# Binder substitutions at the surface of a sulfotransferase domain protein

The target is a sulfotransferase domain protein from Pseudomonadota.

Target sequence: MALGFSEIVNAAREKVAVPDPDSDSWKEGLEILLHDHTRQDRLTERGEMIVRNRYVETLAARMQVDEYIRRNPAVLDQPIDRPVFILGMPRTGTTMLSYMLDADPANRSMLRWEAYNAAPPAAPGALKTDPRCLAEVARDENMLKMAPKVAAAHFEPGDGPTECVHLIAQDFRSLMLAVTTTVPTYHDWLMFTDMTTAFEHRKRVLQILQSTNPGRWVLKMPSDSLFIRQLFKTFPDARVIWTHRDPYAVVGSSLGMRGNSRPMFEVDEGAEYMRQYFPLQLALHASRPLEVSAERPDDIYHCYYDELVADPLAQLKQIYRWLGNDWTETAEAGMQGWLDSNPQNKRGKHSYSLEEWGLTRKDLEPYFSDYLRVHPVARKDG

Starting minibinder: MTLKEFLEENGMTLNEFKLWFLEKMEASDLIDYSAFDFTIVDDKGSDDETIEKLEKEIQKFFS

In silico complex, binder last:
């Protein structure tokens, strides 16, 4: 099956039977992705099918959101009020924070089932009883029955929080689309492209979702770090939680994670591409927020990974004080319940070596020196 | 529960399951996906032998 622009568009039209998006902004990213897939010629037959399905589903979700807005334009009149964004390099505790904050029912996460099913939103009060949510939860439970250790290892529940990468992917401007396959032109384009249309699309999706099920938005996307000026432009009253961890551990962990998953799509892990592109990309996560953080010190809370894992509830109490949120018995019980069910080594302990990737700490020092001057989180013995 | 029962309960083809499973586990740093035959085939129904083979591979990998 071929990866063609017209084929993807036609498949999305067939899937949802609604008009094309009103805007053309999504086309550029998709065209660049398809150009890279052809030029790089690294996708296996399996990889082509997975990638095609991902692009079709992503465009179909965009079409449904745009159609819902055409029929319900008043949802755009709602403010997104003081949203909280969790960002930072991947592998720095953003997921732990997201799940702990979601355990407080006063907070409103974007749920995994919602990411591609935002239109129509769940009925009021039905966020976790919507048939689409129940179907995903039932699927999760059935997977546990079939293979219990799979479900416990690395599993994002359908009724749990997920990342905003899925929302901005609907404009084809998302790091999610850049990290699983070899797309060097797309990767470079994404690092420097104007993210206005992607962030405005995310805002519109959030307006749809809150129109029937409001709450204090707590959203997570590590790669908001890359685009933090656009984040504050789109959400001027945003509050940011920025997680910090030893960047050498982050590079090692990220390379290992992607090396395990990339053969799902391509002929191999693409070690040379990963060595060239991923350390720089991760360094941009660390460096780009520095200037904005200095400009807006009251809008950014610094959460240090080692402190978070040592005493999670103490860190969450400090975050709540910073946000001005009441620390309630309900919130504490929910968070403790999550901690009891998700001990920090539940997903396995894993160590990663830069040397496995032909990298040394010395090679990476220039990438992280500015970051480490402000946030001295690197371990001395590496 | 068997994988065949899973497919029935969820109204999924084997290819839809493969895609769903891969997306659920994509971020996992503990999984070597090269250990599994996730070949995407045409949408003719998969036979029971193919379904049972994938089920055993998944269960063995995580055992």
């Amino acid at each position: 099956m071929a990866l063609g622009f017209s084929e993807i568009v036609n498949a999305a039209r067939e899937k949802v039977a609604v008009p094309d998006p009103d805007s053309d902004s999504w086309k550029e990213g998709l065209e660049i992705l398809l150009h890279d897939h052809t030029r790089q010629d690294r996708l296996t037959e399996r990889g082509e099918m997975i990638v095609r399905n991902r692009y079709v589903e992503t465009l179909a979700a965009r079409m449904q959101v745009d159609e819902y807005i055409r029929r319900n334009p008043a949802v755009l009149d709602q403010p997104i009020d003081r949203p909280v964004f969790i960002l930072g390099m991947p592998r720095t505790g953003t997921t732990m924070l997201s799940y702990m904050l979601d355990a407080d029912p006063a907070n409103r996460s974007m749920l995994r089932w919602e990411a591609y099913n935002a239109a129509p939103p769940a009925a009021p009060g039905a966020l976790k009883t919507d048939p689409r949510c129940l179907a995903e939860v039932a699927r999760d439970e059935n997977m546990l029955k079939m293979a219990p250790k799979v479900a416990a290892a690395h599993f994002e529940p359908g009724d749990g929080p997920t990342e905003c990468v899925h929302l901005i992917a609907q404009d084809f401007r998302s790091l999610m689309l850049a990290v699983t396959t070899t797309v060097p032109t797309y990767h470079d384009w994404l690092m420097f492209t104007d993210m206005t249309t992607a962030f405005e699309h995310r805002k519109r999706v959030l307006q749809i979702l809150q129109s029937t099920n409001p709450g204090r938005w707590v959203l997570k996307m590590p790669s908001d770090s890359l685009f933090i000026r656009q984040l504050f432009k789109t959400f001027p009253d945003a509050r940011v939680i920025w997680t910090h961890r030893d960047p050498y551990a982050v590079v090692g962990s990220s390379l290992g994670m992607r090396g395990n998953s990339r053969p799902m799509f391509e002929v191999d892990e693409g070690a040379e591409y990963m060595r060239q592109y991923f350390p720089l990309q991760l360094a941009l996560h660390a460096s780009r927020p520095l200037e904005v953080s200095a400009e807006r010190p009251d809008d950014i809370y610094h959460c240090y990974y080692d402190e978070l894992v040592a005493d999670p509830l103490a860190q969450l109490k400090q975050i709540y004080r910073w946000l001005g949120n009441d620390w309630t018995e309900t919130a504490e019980a929910g968070m403790q319940g999550w901690l009891d069910s998700n001990p920090q080594n539940k997903r396995g302990k894993h160590s990663y070596s830069l040397e496995e990737w032909g990298l040394t700490r010395k090679d990476l020092e220039p990438y992280f020196s500015d970051y480490l001057r402000v946030h001295p989180v690197a371990r001395k013995d590496g | 529960m068997t994988l065949k029962e899973f497919l029935e309960e969820n109204g999924m083809t084997l290819n839809e399951f493969k895609l769903w499973f891969l997306e659920k586990m994509e971020a996992s740093d503990l999984i070597d996906y090269s250990a599994f035959d996730f070949t995407i085939v045409d949408d003719k129904g998969s036979d029971d032998e193919t379904i049972e083979k994938l089920e055993k591979e998944i269960q063995k990998f995580f055992s």

All structures and binding effects described here are computed, and none has been measured.

## Contacts in and between the binder's helices

Problem: Glu26, in the binder's second helix, forms a salt bridge with target Arg54. What happens when E26M trades its charge for a flexible, nonpolar side chain?

Solution: Predicted affinity is about the same, so the starting design remains the running best. Met26 rests against target Thr180, Met264 and Phe265, and this packing may offset the lost salt bridge.

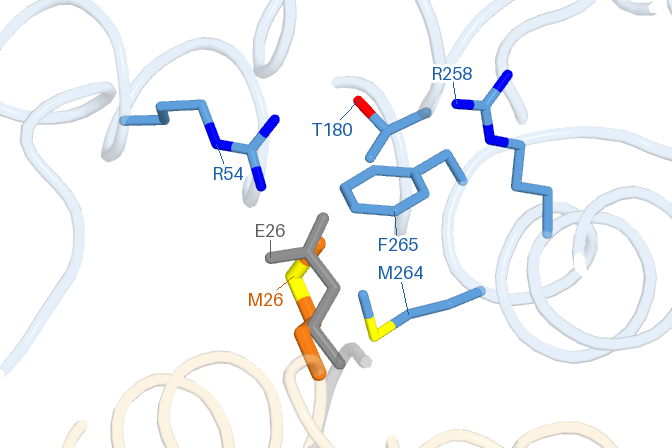
E26M, with the old side chain in gray, the new one in orange, and target residues including Arg54, Met264 and Phe265 in blue. Dashes in these pictures mark polar contacts in a single prediction; the description keeps to bonds found in a majority of the models.

Problem: Binder Met12, in the loop after the first helix, lies against target Arg139. How does M12E, which offers that arginine an opposite charge, fare?

Solution: The modelled interaction gets weaker, and Met12 stays. The variant cannot be placed on the target with confidence, so its contacts offer no explanation.

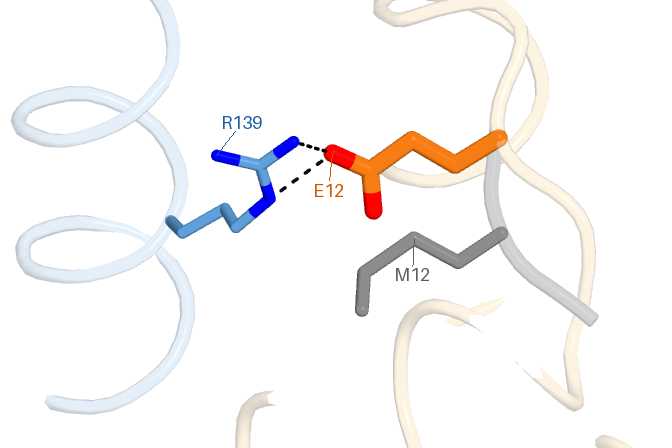
M12E, shown with target Arg139.

Problem: Phe62, in the binder's third helix, touches target Lys149 and Val150. Does the hydroxyl added by F62Y matter?

Solution: The predicted effect is neutral, and the running best keeps Phe62. Tyrosine retains Lys149 and touches target Ala153 in place of Val150, suggesting that either ring suits this patch.

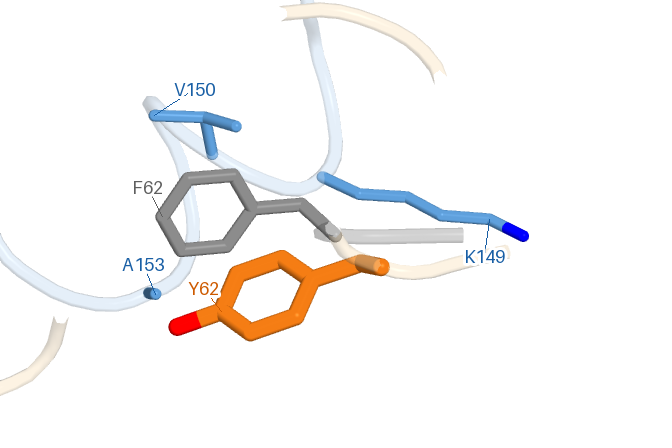
F62Y beside target Lys149, Val150 and Ala153.

## The binder's long loop

Problem: Gly45, in the loop joining the binder's second and third helices, has no lasting contact with the target. What does G45L do?

Solution: Predicted affinity rises sharply, and G45L enters the running best. The backbone of Leu45 hydrogen-bonds to target Arg46. Elsewhere, binder Phe21 gains packing against target Phe155, binder Glu23 a salt bridge with target Arg112, and binder Phe36 a backbone hydrogen bond to target Asn260. Replacing flexible glycine may restrict the loop and change how the whole binder sits.

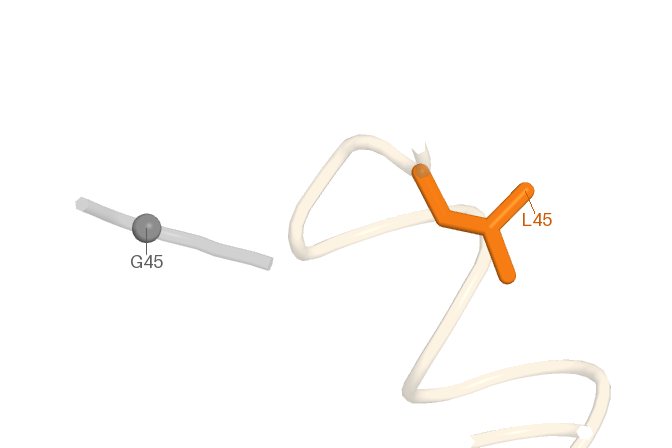
G45L, with the earlier binder superimposed on the new pose.

Problem: In the running best, binder Phe38 nestles against target Asn260, Ser261 and Met264. How does F38V, with its smaller, branched side chain, compare?

Solution: Predicted affinity is lower, so Phe38 is retained. Valine only grazes Asn260, and binder Asp43 and Leu45 lose contacts with target Arg46. The ring's reach probably helps hold this loop against the target.

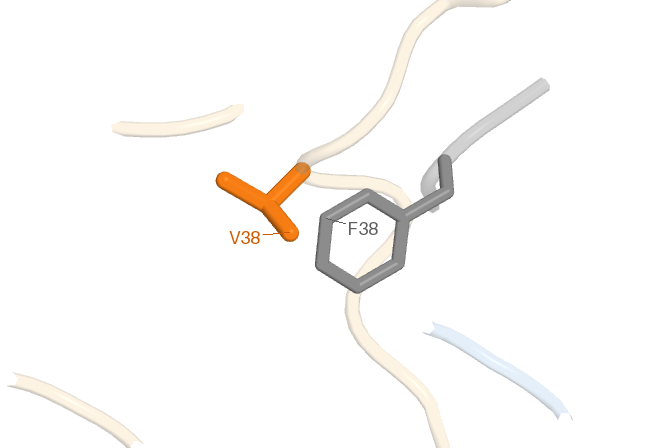
F38V, with the earlier binder overlaid on the new pose.

Problem: Binder Asp43 touches target Thr44 and Arg46, forms a salt bridge with that arginine, and hydrogen-bonds to the backbone of target Glu45. What follows when D43Q removes its charge?

Solution: The modelled interaction is essentially unchanged, and Asp43 stays. Glutamine loses both polar links but still lies against Thr44 and Arg46, so the charge appears dispensable here.

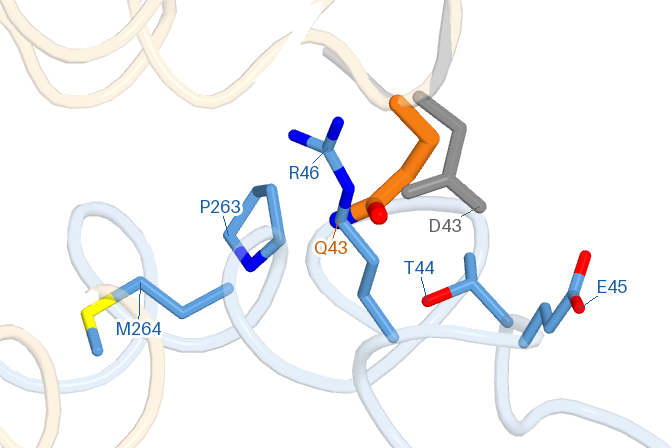
D43Q, with target residues including Thr44, Glu45 and Arg46.

Problem: Binder Ser34 touches target Tyr352, and its backbone hydrogen-bonds to target Asn260. What is the effect of the longer side chain in S34M?

Solution: The predicted effect is negative, and the substitution is set aside. Met34 finds no stable contact, and binder Phe38 loses its packing against Asn260. A small residue may be needed for the loop to approach closely.

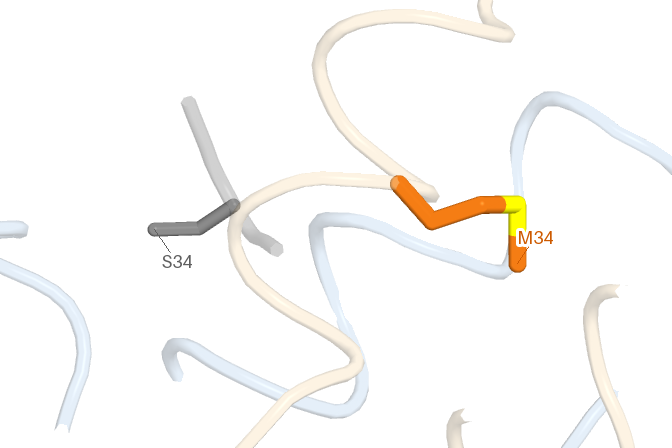
S34M, with the earlier binder aligned to the new pose.

Problem: Binder Leu45 meets target Arg46 through a backbone hydrogen bond. What happens when L45A trims its side chain to a methyl group?

Solution: Predicted affinity holds about level, and the running best keeps Leu45. Alanine makes the same backbone bond. The advantage over glycine therefore probably comes from backbone conformation, with little owed to leucine's bulk.

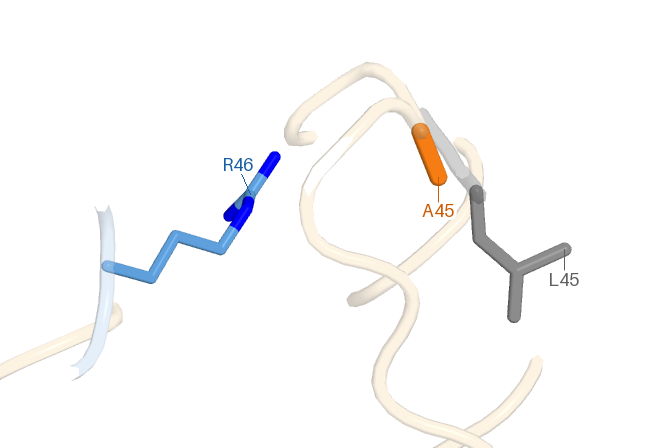
L45A beside target Arg46.

Problem: Binder Phe36 also uses its backbone, hydrogen-bonding to target Asn260. How does the design respond to F36Y?

Solution: Predicted affinity falls, so Phe36 remains. Tyr36 hardly reaches Asn260, while binder Phe38 loses target Asn260 and Ser261, and binder Val41 loses target Met264. The hydroxyl that is tolerated at position 62 seems here to displace a stretch of loop.

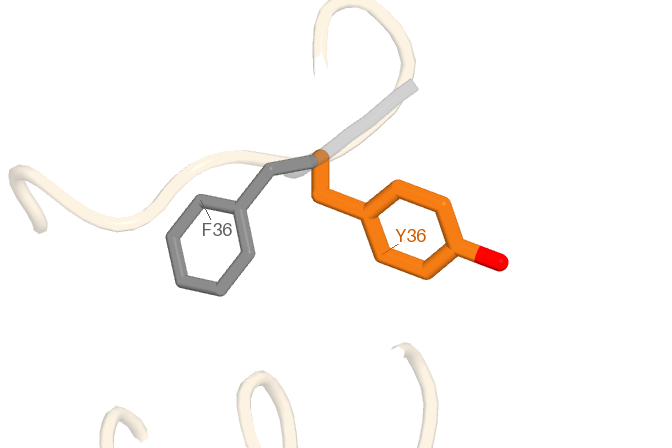
Close-up of the binder substitution F36Y.

## Around target Met146 and His154

Problem: Phe17, in the binder's second helix, leans on target Met146. What does the same added hydroxyl do in F17Y?

Solution: The modelled interaction gets weaker, and Phe17 is kept. Tyr17 touches target Met143 instead, while binder Ile58 comes against both methionines. A more polar ring may be a poorer match for this greasy surface.

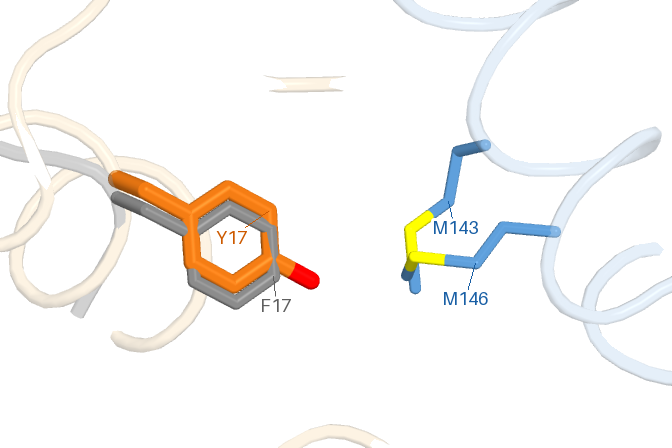
F17Y with target Met143 and Met146.

Problem: Leu30, early in the binder's long loop, contacts target Trp338. What comes of making it aromatic with L30F?

Solution: Predicted affinity is higher, and L30F joins G45L in the running best. Phe30 keeps Trp338 and also reaches target His154, while binder Asp32 gains a backbone-to-backbone hydrogen bond with target Arg347. A broad, flat ring plausibly fills the space by these two aromatic residues better than leucine does.

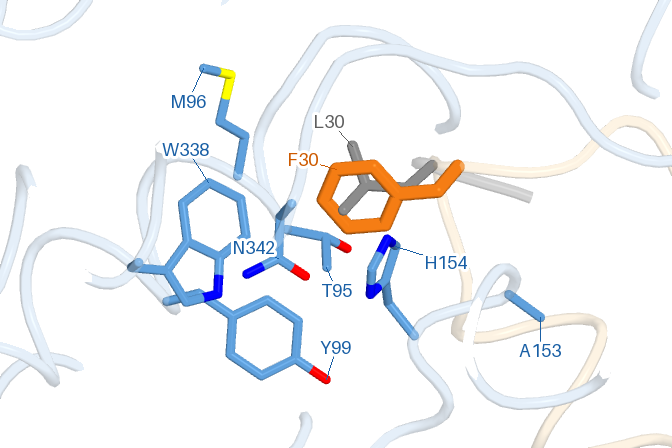
L30F among target residues including Tyr99, His154 and Trp338.

## Around target Arg46

Problem: In the running best, binder Asp43 now only brushes target Thr44 and Arg46. How does D43P, which constrains the backbone, affect the design?

Solution: The predicted effect is negative, so Asp43 stays. Pro43 makes no persistent contact, and binder Ile31 loses its packing against target Arg347. Since glutamine is tolerated in an earlier step, proline's restricted geometry or missing amide hydrogen is a likelier cause than the lost charge.

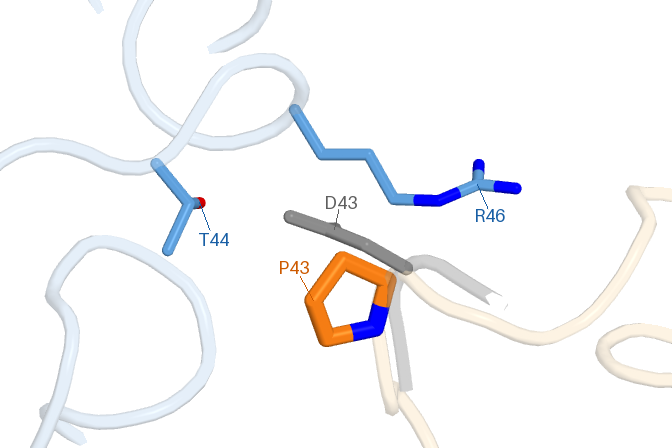
D43P with target Thr44 and Arg46.

Problem: Thr50, in the binder's third helix, makes only glancing contact with target Arg46. What happens with T50I, which keeps the branching but is larger and nonpolar?

Solution: The modelled interaction gets stronger, and T50I is carried forward. The isoleucine settles against Arg46, and binder Asp43 gains a hydrogen bond to that arginine's backbone, although some contacts elsewhere disappear. Arginine has a hydrocarbon stem as well as a charged tip, which may explain why a nonpolar neighbor suits it.

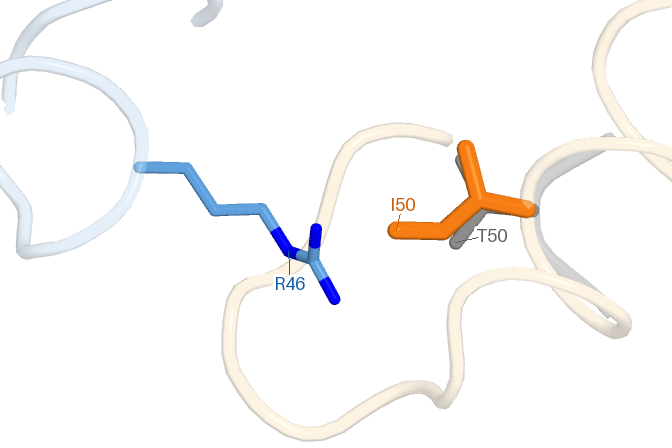
T50I next to target Arg46.

Problem: Lys18, in the binder's second helix, touches target Met264 and sits near the positive charge of target Arg46. What is the net result of K18A?

Solution: Predicted affinity rises, and the running best takes on K18A. Ala18 still touches Met264, and binder Asn15 now hydrogen-bonds to Arg46. Relief of charge repulsion probably outweighs the losses, which include the bond from binder Leu45 to Arg46 and the salt bridge from binder Glu23 to target Arg112.

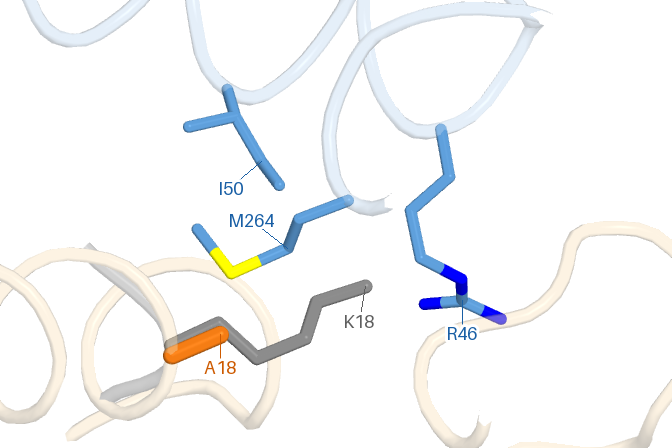
K18A with the target's Arg46, Ile50 and Met264.

## Around target Arg112 and Asp140

Problem: Lys24, in the same binder helix, also lies near a like charge, target Arg112. It touches that arginine and target Phe155, forms a salt bridge with target Asp140, and hydrogen-bonds to the backbone of target Glu156. What is the net result of K24W?

Solution: Predicted affinity is lower, and Lys24 remains. Tryptophan hydrogen-bonds to Asp140 and lies against target Met143, Val150 and Phe155, but the salt bridge and the Glu156 bond are gone. Binder Phe21 and Met25 also lose Phe155. The bulky ring probably crowds its neighbors while giving up polar links that compensate for the repulsion.

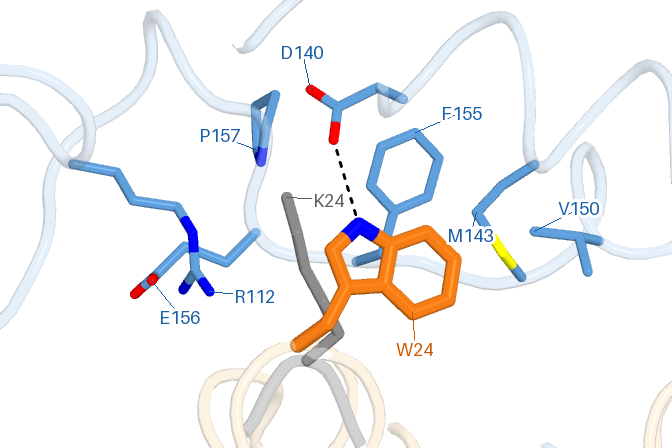
K24W among target residues including Arg112, Asp140, Phe155 and Glu156.

## The interface as a whole

The best design of the series carries K18A, L30F, G45L and T50I. Its predicted affinity is far higher than that of the starting design, and its interface is modelled with confidence.

Final sequence: MTLKEFLEENGMTLNEFALWFLEKMEASDFIDYSAFDFTIVDDKLSDDEIIEKLEKEIQKFFS

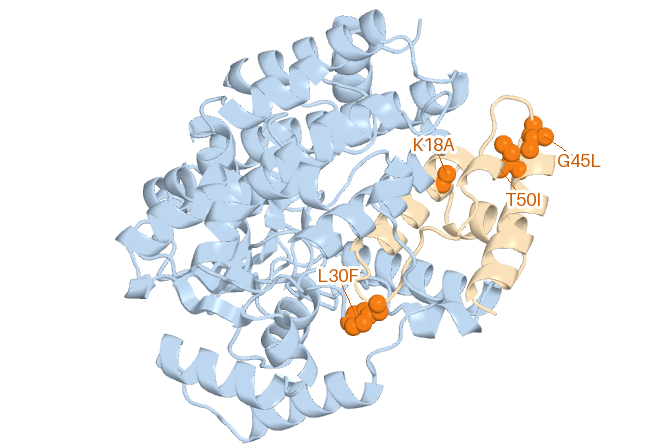
The whole final complex, with the target in pale blue, the binder in pale orange, and side chains that differ from the start as orange spheres.

In the binder's helices, the predictions favor nonpolar packing. Binder Phe6, Trp20 and Phe21 gather around target Met143, and binder Leu19 and Leu22 meet target Phe265, though no step tests these positions. Position 17 prefers phenylalanine to tyrosine, position 62 accepts either, and position 26 accepts glutamate or methionine.

In the long loop, they favor phenylalanine at 30 against target His154 and Trp338, and a small serine at 34 with phenylalanines at 36 and 38 along target Asn260. The largest predicted gain comes from replacing glycine at 45, where leucine and alanine do about equally well. Near target Arg46, the preference is for alanine at binder position 18 and isoleucine at 50. Neither 45 nor 50 keeps a steady target contact in the final model, so their contribution may be partly indirect.

The predictions argue against glutamate at 12, proline at 43, and substitutions that loosen the loop around target Asn260. They also favor judging each charge by all its neighbors: lysine is better avoided at 18, where it faces an arginine with no salt bridge in return, but is preferred to tryptophan at 24, where it pairs with target Asp140 and the backbone of target Glu156.